Interviewer: The target is acyl carrier protein from Flavobacteriaceae, and the binder is an antibody Fv.

Target: MEESIIKHIEQELANEEIEDGLELTDDLLGSGILDSLGMMKLISFIEEAYSIQVAPEEMVIENFMTVESICKYINSKV

Starting design: VH: QVQLVESGPGRVKPSQTLSLTCTVSGDSISNEEYLWNWIRQPAGKELEWIGRILQTVLTAYNPSLKSRVTISVDRSKNEFSLTLNSVTAADTAVYFCGREREYSGIDYWGQGTLVTVSS VL: AIQMTQSPSTLSASVGDRVTITCRASQDISNFLAWYQQKPGKAPKLLIYDATTLQSGVPTRFSGSGSGTEFTLTISSLQPDDFASYYCQQLGLYSTFGRGTKVEIK

In silico complex, binder last:
């Protein structure tokens, strides 16, 4: 799960290449790794890859701010 | 010309809900380049960031307020709104809405609306 | 949360003076910092975005410098219109403002 999400961010979504690799605890938006549009694409990827739907009340930054948070959120839905 | 205008009641009773609306003209609330913010300032005091909404759906809130705050978008009216629950006198402030070029700065501000919390 | 330490809180200056206001972030915020001017009873006005970029329509006597944790707003030659309060803002995931600097006439 973590590796798949990291690979997708690094290859498809990141604004710039990530030289030292993405850490599970890196702040995806606050560091500028993703912009807000990139985050929405990541959420769409997650919904498709894991067959889940993010409810409107779950669209809060704490669920998606790091790869660690994202994996925790996905596991709560599957 | 981009313009933001706050609207809502000027007075709210303690323990009630404060609700404000920001009406946007000259730009779309759905413009992918921008984030939409609420900020407040008590009289004679510092600016306090309340929160922002990203891409009409994803919210980030000031941690000290997040249990009481909701920001939402009405795309059909080109508006975004603030709801603050369980208000006290400490919530008395001028409330501003703002358009943010993503993480760069708030380039357009509303004129501000005073909300007084009193019996 | 990222804390912003803005100094000084009040500054007395004369027209023509060079004015320097500083903000220090509690952690590295790259260039995600803006500077605002606010006059009594008015909304803030954006002066500087991305730490160093002058907003359109802002006089060139205003400049921003710094990155990471230390940031400076400079007014090269203070004008009568510049007596106001100034705020920095870090624009990370959870944004915070500095406490402000009031620039007063000496």

Where do they meet?

Designer: At a mostly helical site, where the target's hydrophobic L29, M40, M59, V60, I61 and M65 lie among polar D27, D35, S36 and E62. All structures and outcomes here are computed, not measured. Binder residues carry HC or LC, for heavy or light chain, and are numbered sequentially along each. The incumbent is the best design so far.

Interviewer: Does HC L58→F, in CDR-H2, make a better binder?

Designer: No, a far worse one is predicted. Leucine rests against target M59, V60 and I61, while the phenylalanine design has no reliable placement. Side-chain shape may matter here.

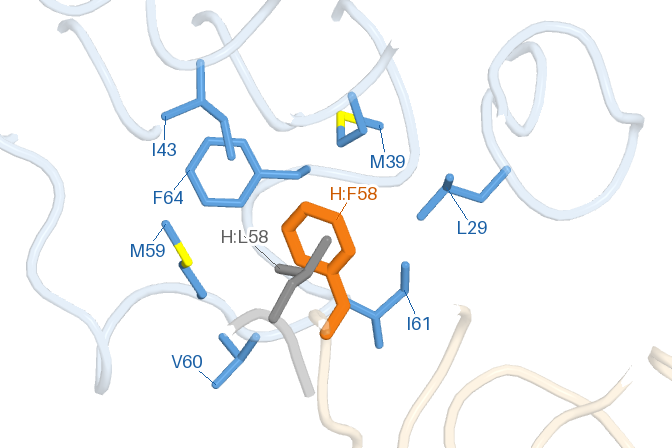
HC L58→F near target M59, V60 and I61, with the old side chain gray, the new orange and target residues blue. In every panel, a dashed line is a polar contact in that particular model; only those that persist from model to model count as bonds in the text.

Interviewer: How would HC L58→K change engagement?

Designer: It greatly weakens predicted engagement, and no dependable pose emerges. Lysine presumably brings an unwelcome charge to the hydrophobic patch that leucine covers.

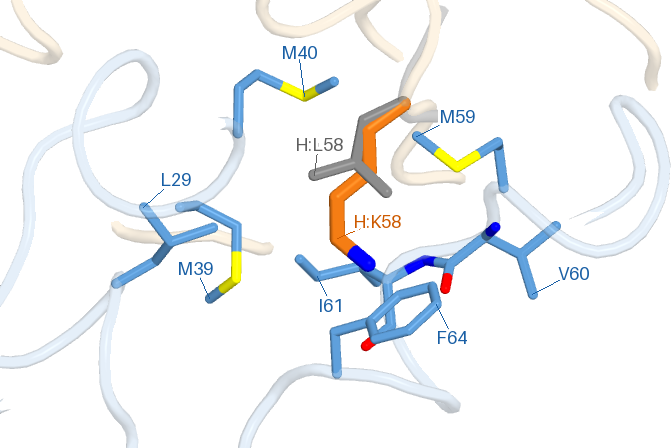
HC L58→K overlaid on the earlier pose, near target M59, V60 and I61.

Interviewer: Would HC T59→D, next door, be preferred over the incumbent?

Designer: No, the incumbent is expected to bind far better. Threonine pairs backbone to backbone with target M59 and I61 and adds another hydrogen bond to the former's backbone. Aspartate leaves the pose uncertain, perhaps because its charge disturbs that pairing.

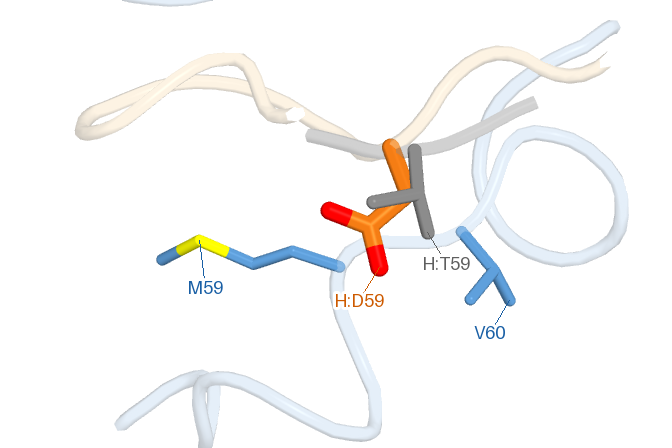
HC T59→D beside target M59 and V60.

Interviewer: Would HC Q55→A, also in CDR-H2, bind less well?

Designer: Yes, far less well, by prediction. Glutamine hydrogen-bonds to target S36 and touches M40. Alanine cannot supply that bond, which may be why the design finds no convincing pose.

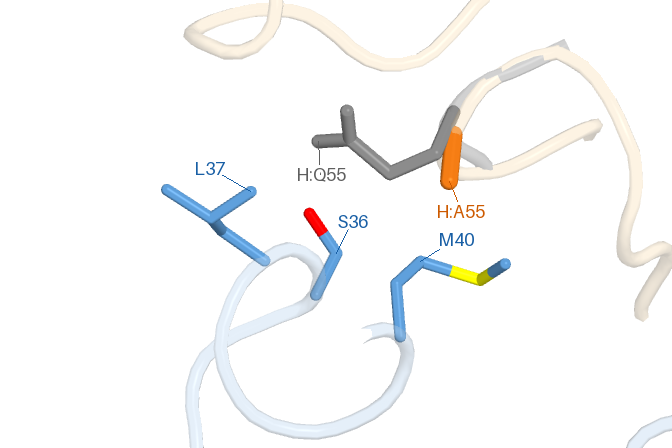
HC Q55→A overlaid on the earlier pose, near target S36, L37 and M40.

Interviewer: Does HC E102→D, in CDR-H3, improve complementarity?

Designer: No, modelled binding worsens sharply. Glutamate lies against target D35 and hydrogen-bonds to both the side chain and backbone of S36. Aspartate keeps the charge but gives no trustworthy pose, suggesting that reach matters.

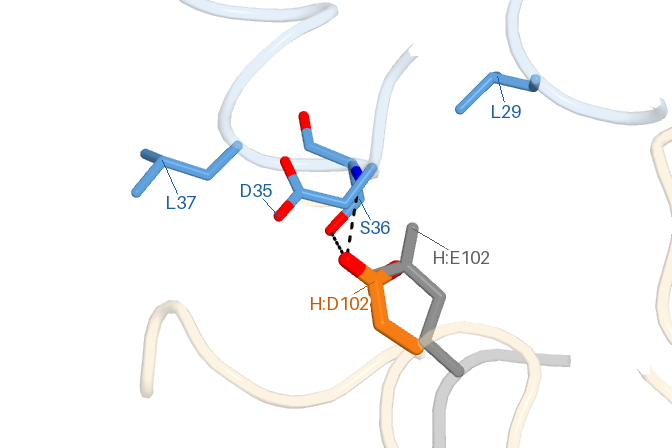
HC E102→D near target D35 and S36.

Interviewer: Where does HC L58→Y land relative to the incumbent?

Designer: Far below it in the predictions. Leucine's hydrophobic contacts give way to an uncertain pose, again suggesting that a ring is a poor substitute. The starting design remains the incumbent.

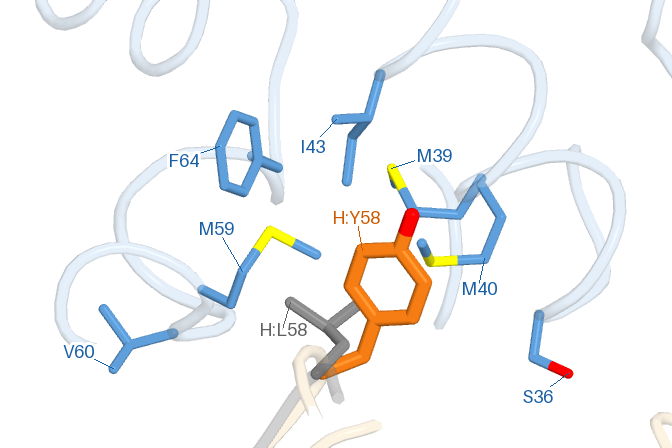
HC L58→Y overlaid on the earlier pose, near target M59, V60 and F64.

Interviewer: Does HC V57→R, in CDR-H2, make a better binder?

Designer: Yes, it is predicted to, and the change is kept. Both residues touch target M40 and M59, while LC F32 loses contact with target S31. Arginine may suit this acidic target, but no new salt bridge appears, so the contacts leave the gain unexplained.

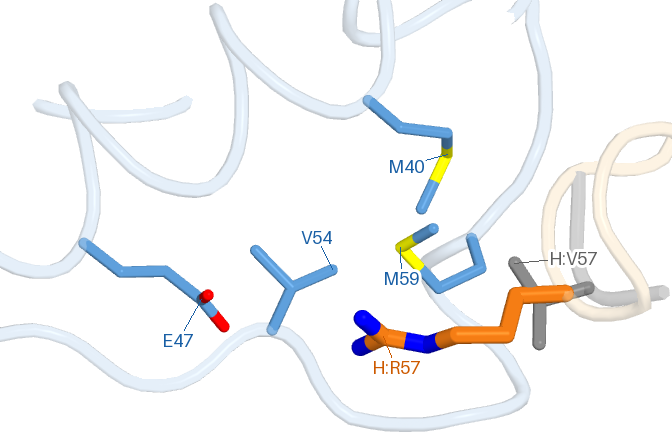
HC V57→R near target M40, E47 and M59.

Interviewer: What would LC Y94→R, in CDR-L3, do to engagement?

Designer: Weaken it, as modelled. Tyrosine touches target I61 and hydrogen-bonds to E62. Arginine forms a salt bridge with that glutamate but loses the isoleucine contact, apparently a poor trade.

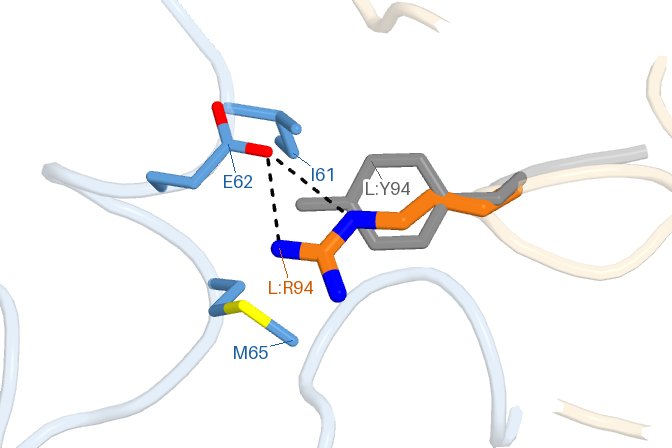
LC Y94→R near target I61, E62 and M65.

Interviewer: Would HC T59→V be preferred over the incumbent?

Designer: Yes, it is expected to bind better and is carried forward. Valine gives up threonine's side-chain hydrogen bond, keeps both backbone bonds and gains contact with target V60. Replacing a hydroxyl with a methyl plausibly suits that nonpolar neighbor.

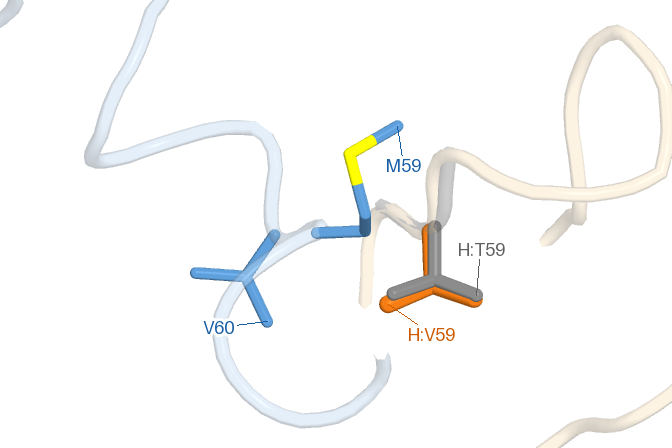
HC T59→V beside target M59 and V60.

Interviewer: Would HC Y103→L, in CDR-H3, bind less well?

Designer: No, about as well by prediction, so tyrosine stays. In the incumbent it only grazes target L29, and leucine does the same.

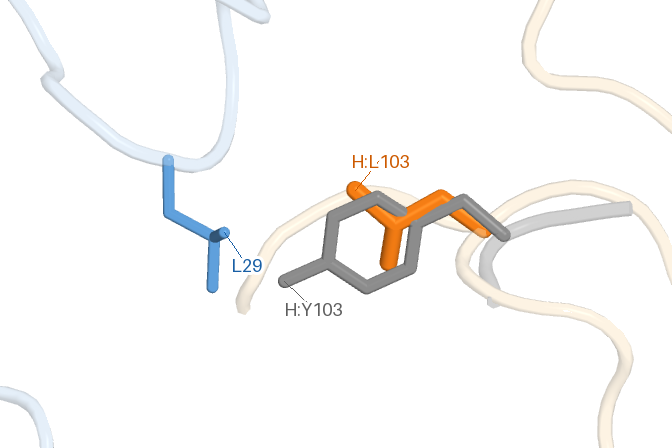
HC Y103→L beside target L29.

Interviewer: Do HC Y103→F, LC F32→R and LC L93→T together improve complementarity?

Designer: Yes, computed binding improves, and all three are kept. HC F103 settles against target L29. In CDR-L1, LC R32 hydrogen-bonds to the backbone of target G30, a residue phenylalanine merely brushes. In CDR-L3, LC T93 trades leucine's contact with target L29 for hydrogen bonds to D27 and the G30 backbone, while still touching I61 and M65. Elsewhere, LC Y94 gains target M65 and HC L58 loses target F64. The new polar bonds may help, but no single change can be credited.

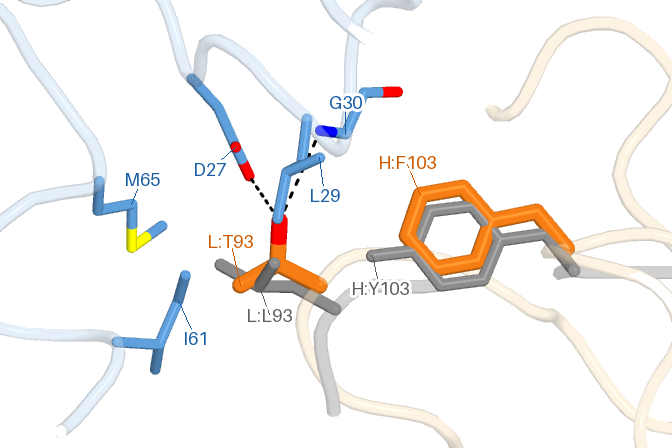
LC L93→T and HC Y103→F near target D27, L29 and G30.

Interviewer: Where does a design with HC L35→I, HC L58→D and LC Y94→F land?

Designer: Far below the incumbent, as predicted, with no credible pose. HC L35, in CDR-H1, hardly reaches target S36 to begin with. Aspartate would put charge on the patch that HC L58 covers, and phenylalanine lacks the hydroxyl that bonds to target E62. Any of the three could contribute.

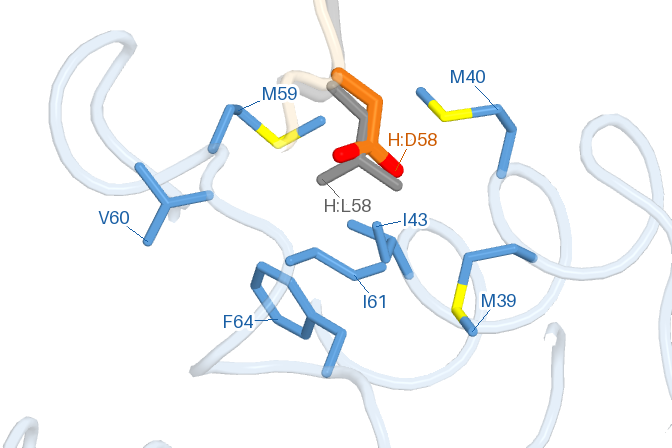
HC L58→D overlaid on the earlier pose, near target M59, V60 and I61.

Interviewer: Do HC R57→L, HC V59→G and LC Y94→H make a better binder?

Designer: No, a worse one is predicted. Leucine loses target M59, and glycine keeps the backbone bonds but loses target V60. Histidine still hydrogen-bonds to target E62, though it no longer packs against it. HC L58 gains target M40, while HC E102 sits close to the like-charged target D35. Thinner packing and repulsion may both count.

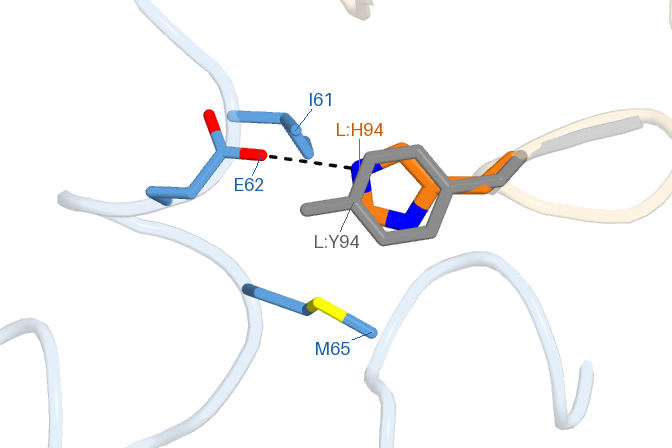
LC Y94→H near target I61, E62 and M65.

Interviewer: How would HC L35→Y, HC L54→F and LC Y94→Q change engagement?

Designer: They weaken it greatly in the model. HC Y35 gains a hydrogen bond to target S36, while HC F54, in CDR-H2, touches target L29 in place of S36. LC Q94 keeps the bond to target E62 but none of tyrosine's packing. HC L58 gains target F64, yet HC E32 and HC Q55 lose target L37, and LC T93 loses target M65. The lost packing seems to outweigh the gains.

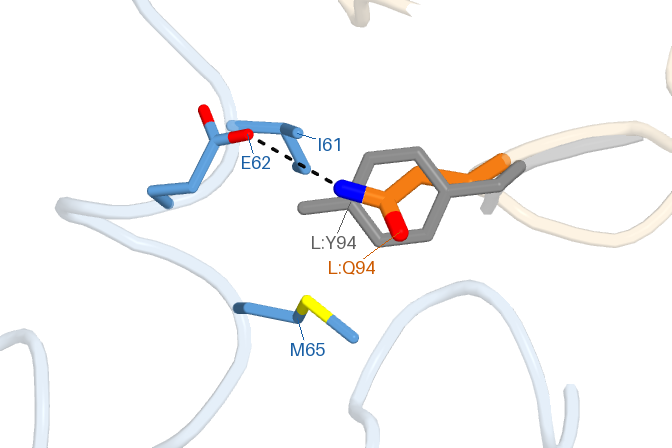
LC Y94→Q near target I61, E62 and M65.

Interviewer: Would HC R57→K, HC L58→F and HC F103→S be preferred over the incumbent?

Designer: No, the incumbent is expected to bind better. Lysine loses target M59, and serine loses target L29. HC F58 does find a place here, adding target M39, I43 and F64 to leucine's contacts, and LC R32 gains target S31. So a ring can fit, though its extra contacts do not put this combination ahead.

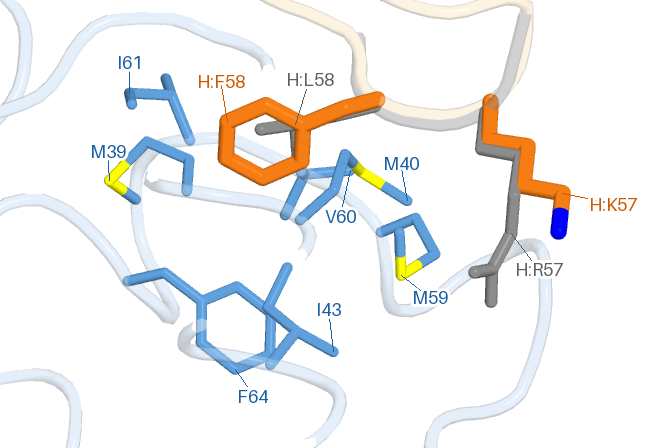
HC L58→F and HC R57→K near target M39, M40, I43, M59 and F64.

Interviewer: Would a design with HC Q55→A, HC R57→I and HC S104→K bind less well?

Designer: Yes, far less well, as computed. Alanine keeps target M40 but loses S36 and L37, and HC E32 also loses target L37. Isoleucine retains arginine's partners, and neither residue at HC 104, in CDR-H3, makes a lasting contact. Alanine is the likeliest cause, given its earlier result alone, but this design does not isolate it.

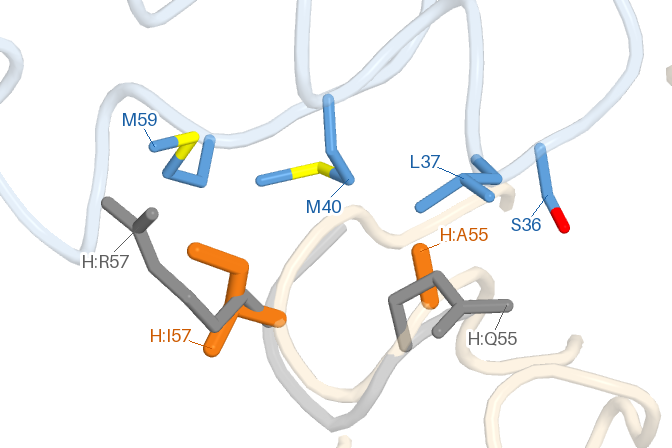
HC Q55→A and HC R57→I near target S36, L37, M40 and M59.

Interviewer: Which design is best overall?

Designer: The one carrying HC V57→R, HC T59→V, HC Y103→F, LC F32→R and LC L93→T. It is predicted to bind far better than the start, with a confidently modelled interface.

Final design: VH: QVQLVESGPGRVKPSQTLSLTCTVSGDSISNEEYLWNWIRQPAGKELEWIGRILQTRLVAYNPSLKSRVTISVDRSKNEFSLTLNSVTAADTAVYFCGREREFSGIDYWGQGTLVTVSS VL: AIQMTQSPSTLSASVGDRVTITCRASQDISNRLAWYQQKPGKAPKLLIYDATTLQSGVPTRFSGSGSGTEFTLTISSLQPDDFASYYCQQLGTYSTFGRGTKVEIK

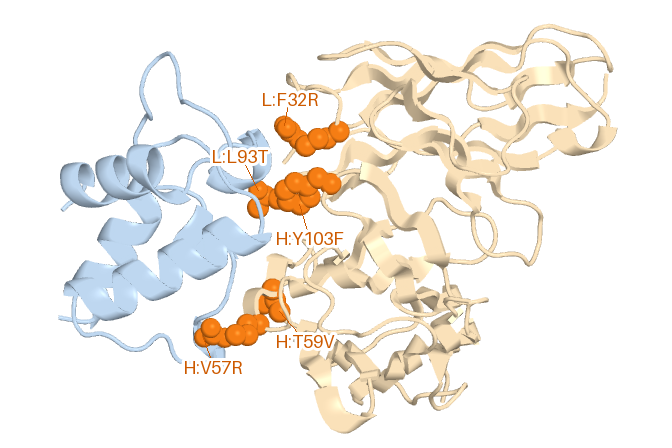
The whole final complex, with the target pale blue, the binder pale orange and side chains that differ from the start as orange spheres.

Interviewer: What does this target want from a binder?

Designer: The predictions favor a CDR-H2 backbone paired with target M59 and I61, with arginine at HC 57, leucine at HC 58 and nonpolar valine at HC 59. Around target S36, they favor polar side chains with enough reach, HC Q55 and HC E102. Target E62 takes a salt bridge from framework HC K66 and a hydrogen bond from LC Y94, whose ring also covers target I61 and M65. Near target D27, L29 and G30, hydrophobic HC F103 and the hydrogen-bond donors LC R32 and LC T93 are favored as a set.

They disfavor charges or rings at HC 58, aspartate at HC 59, shorter side chains at HC 55 and HC 102, and polar replacements at LC 94 that sacrifice tyrosine's packing.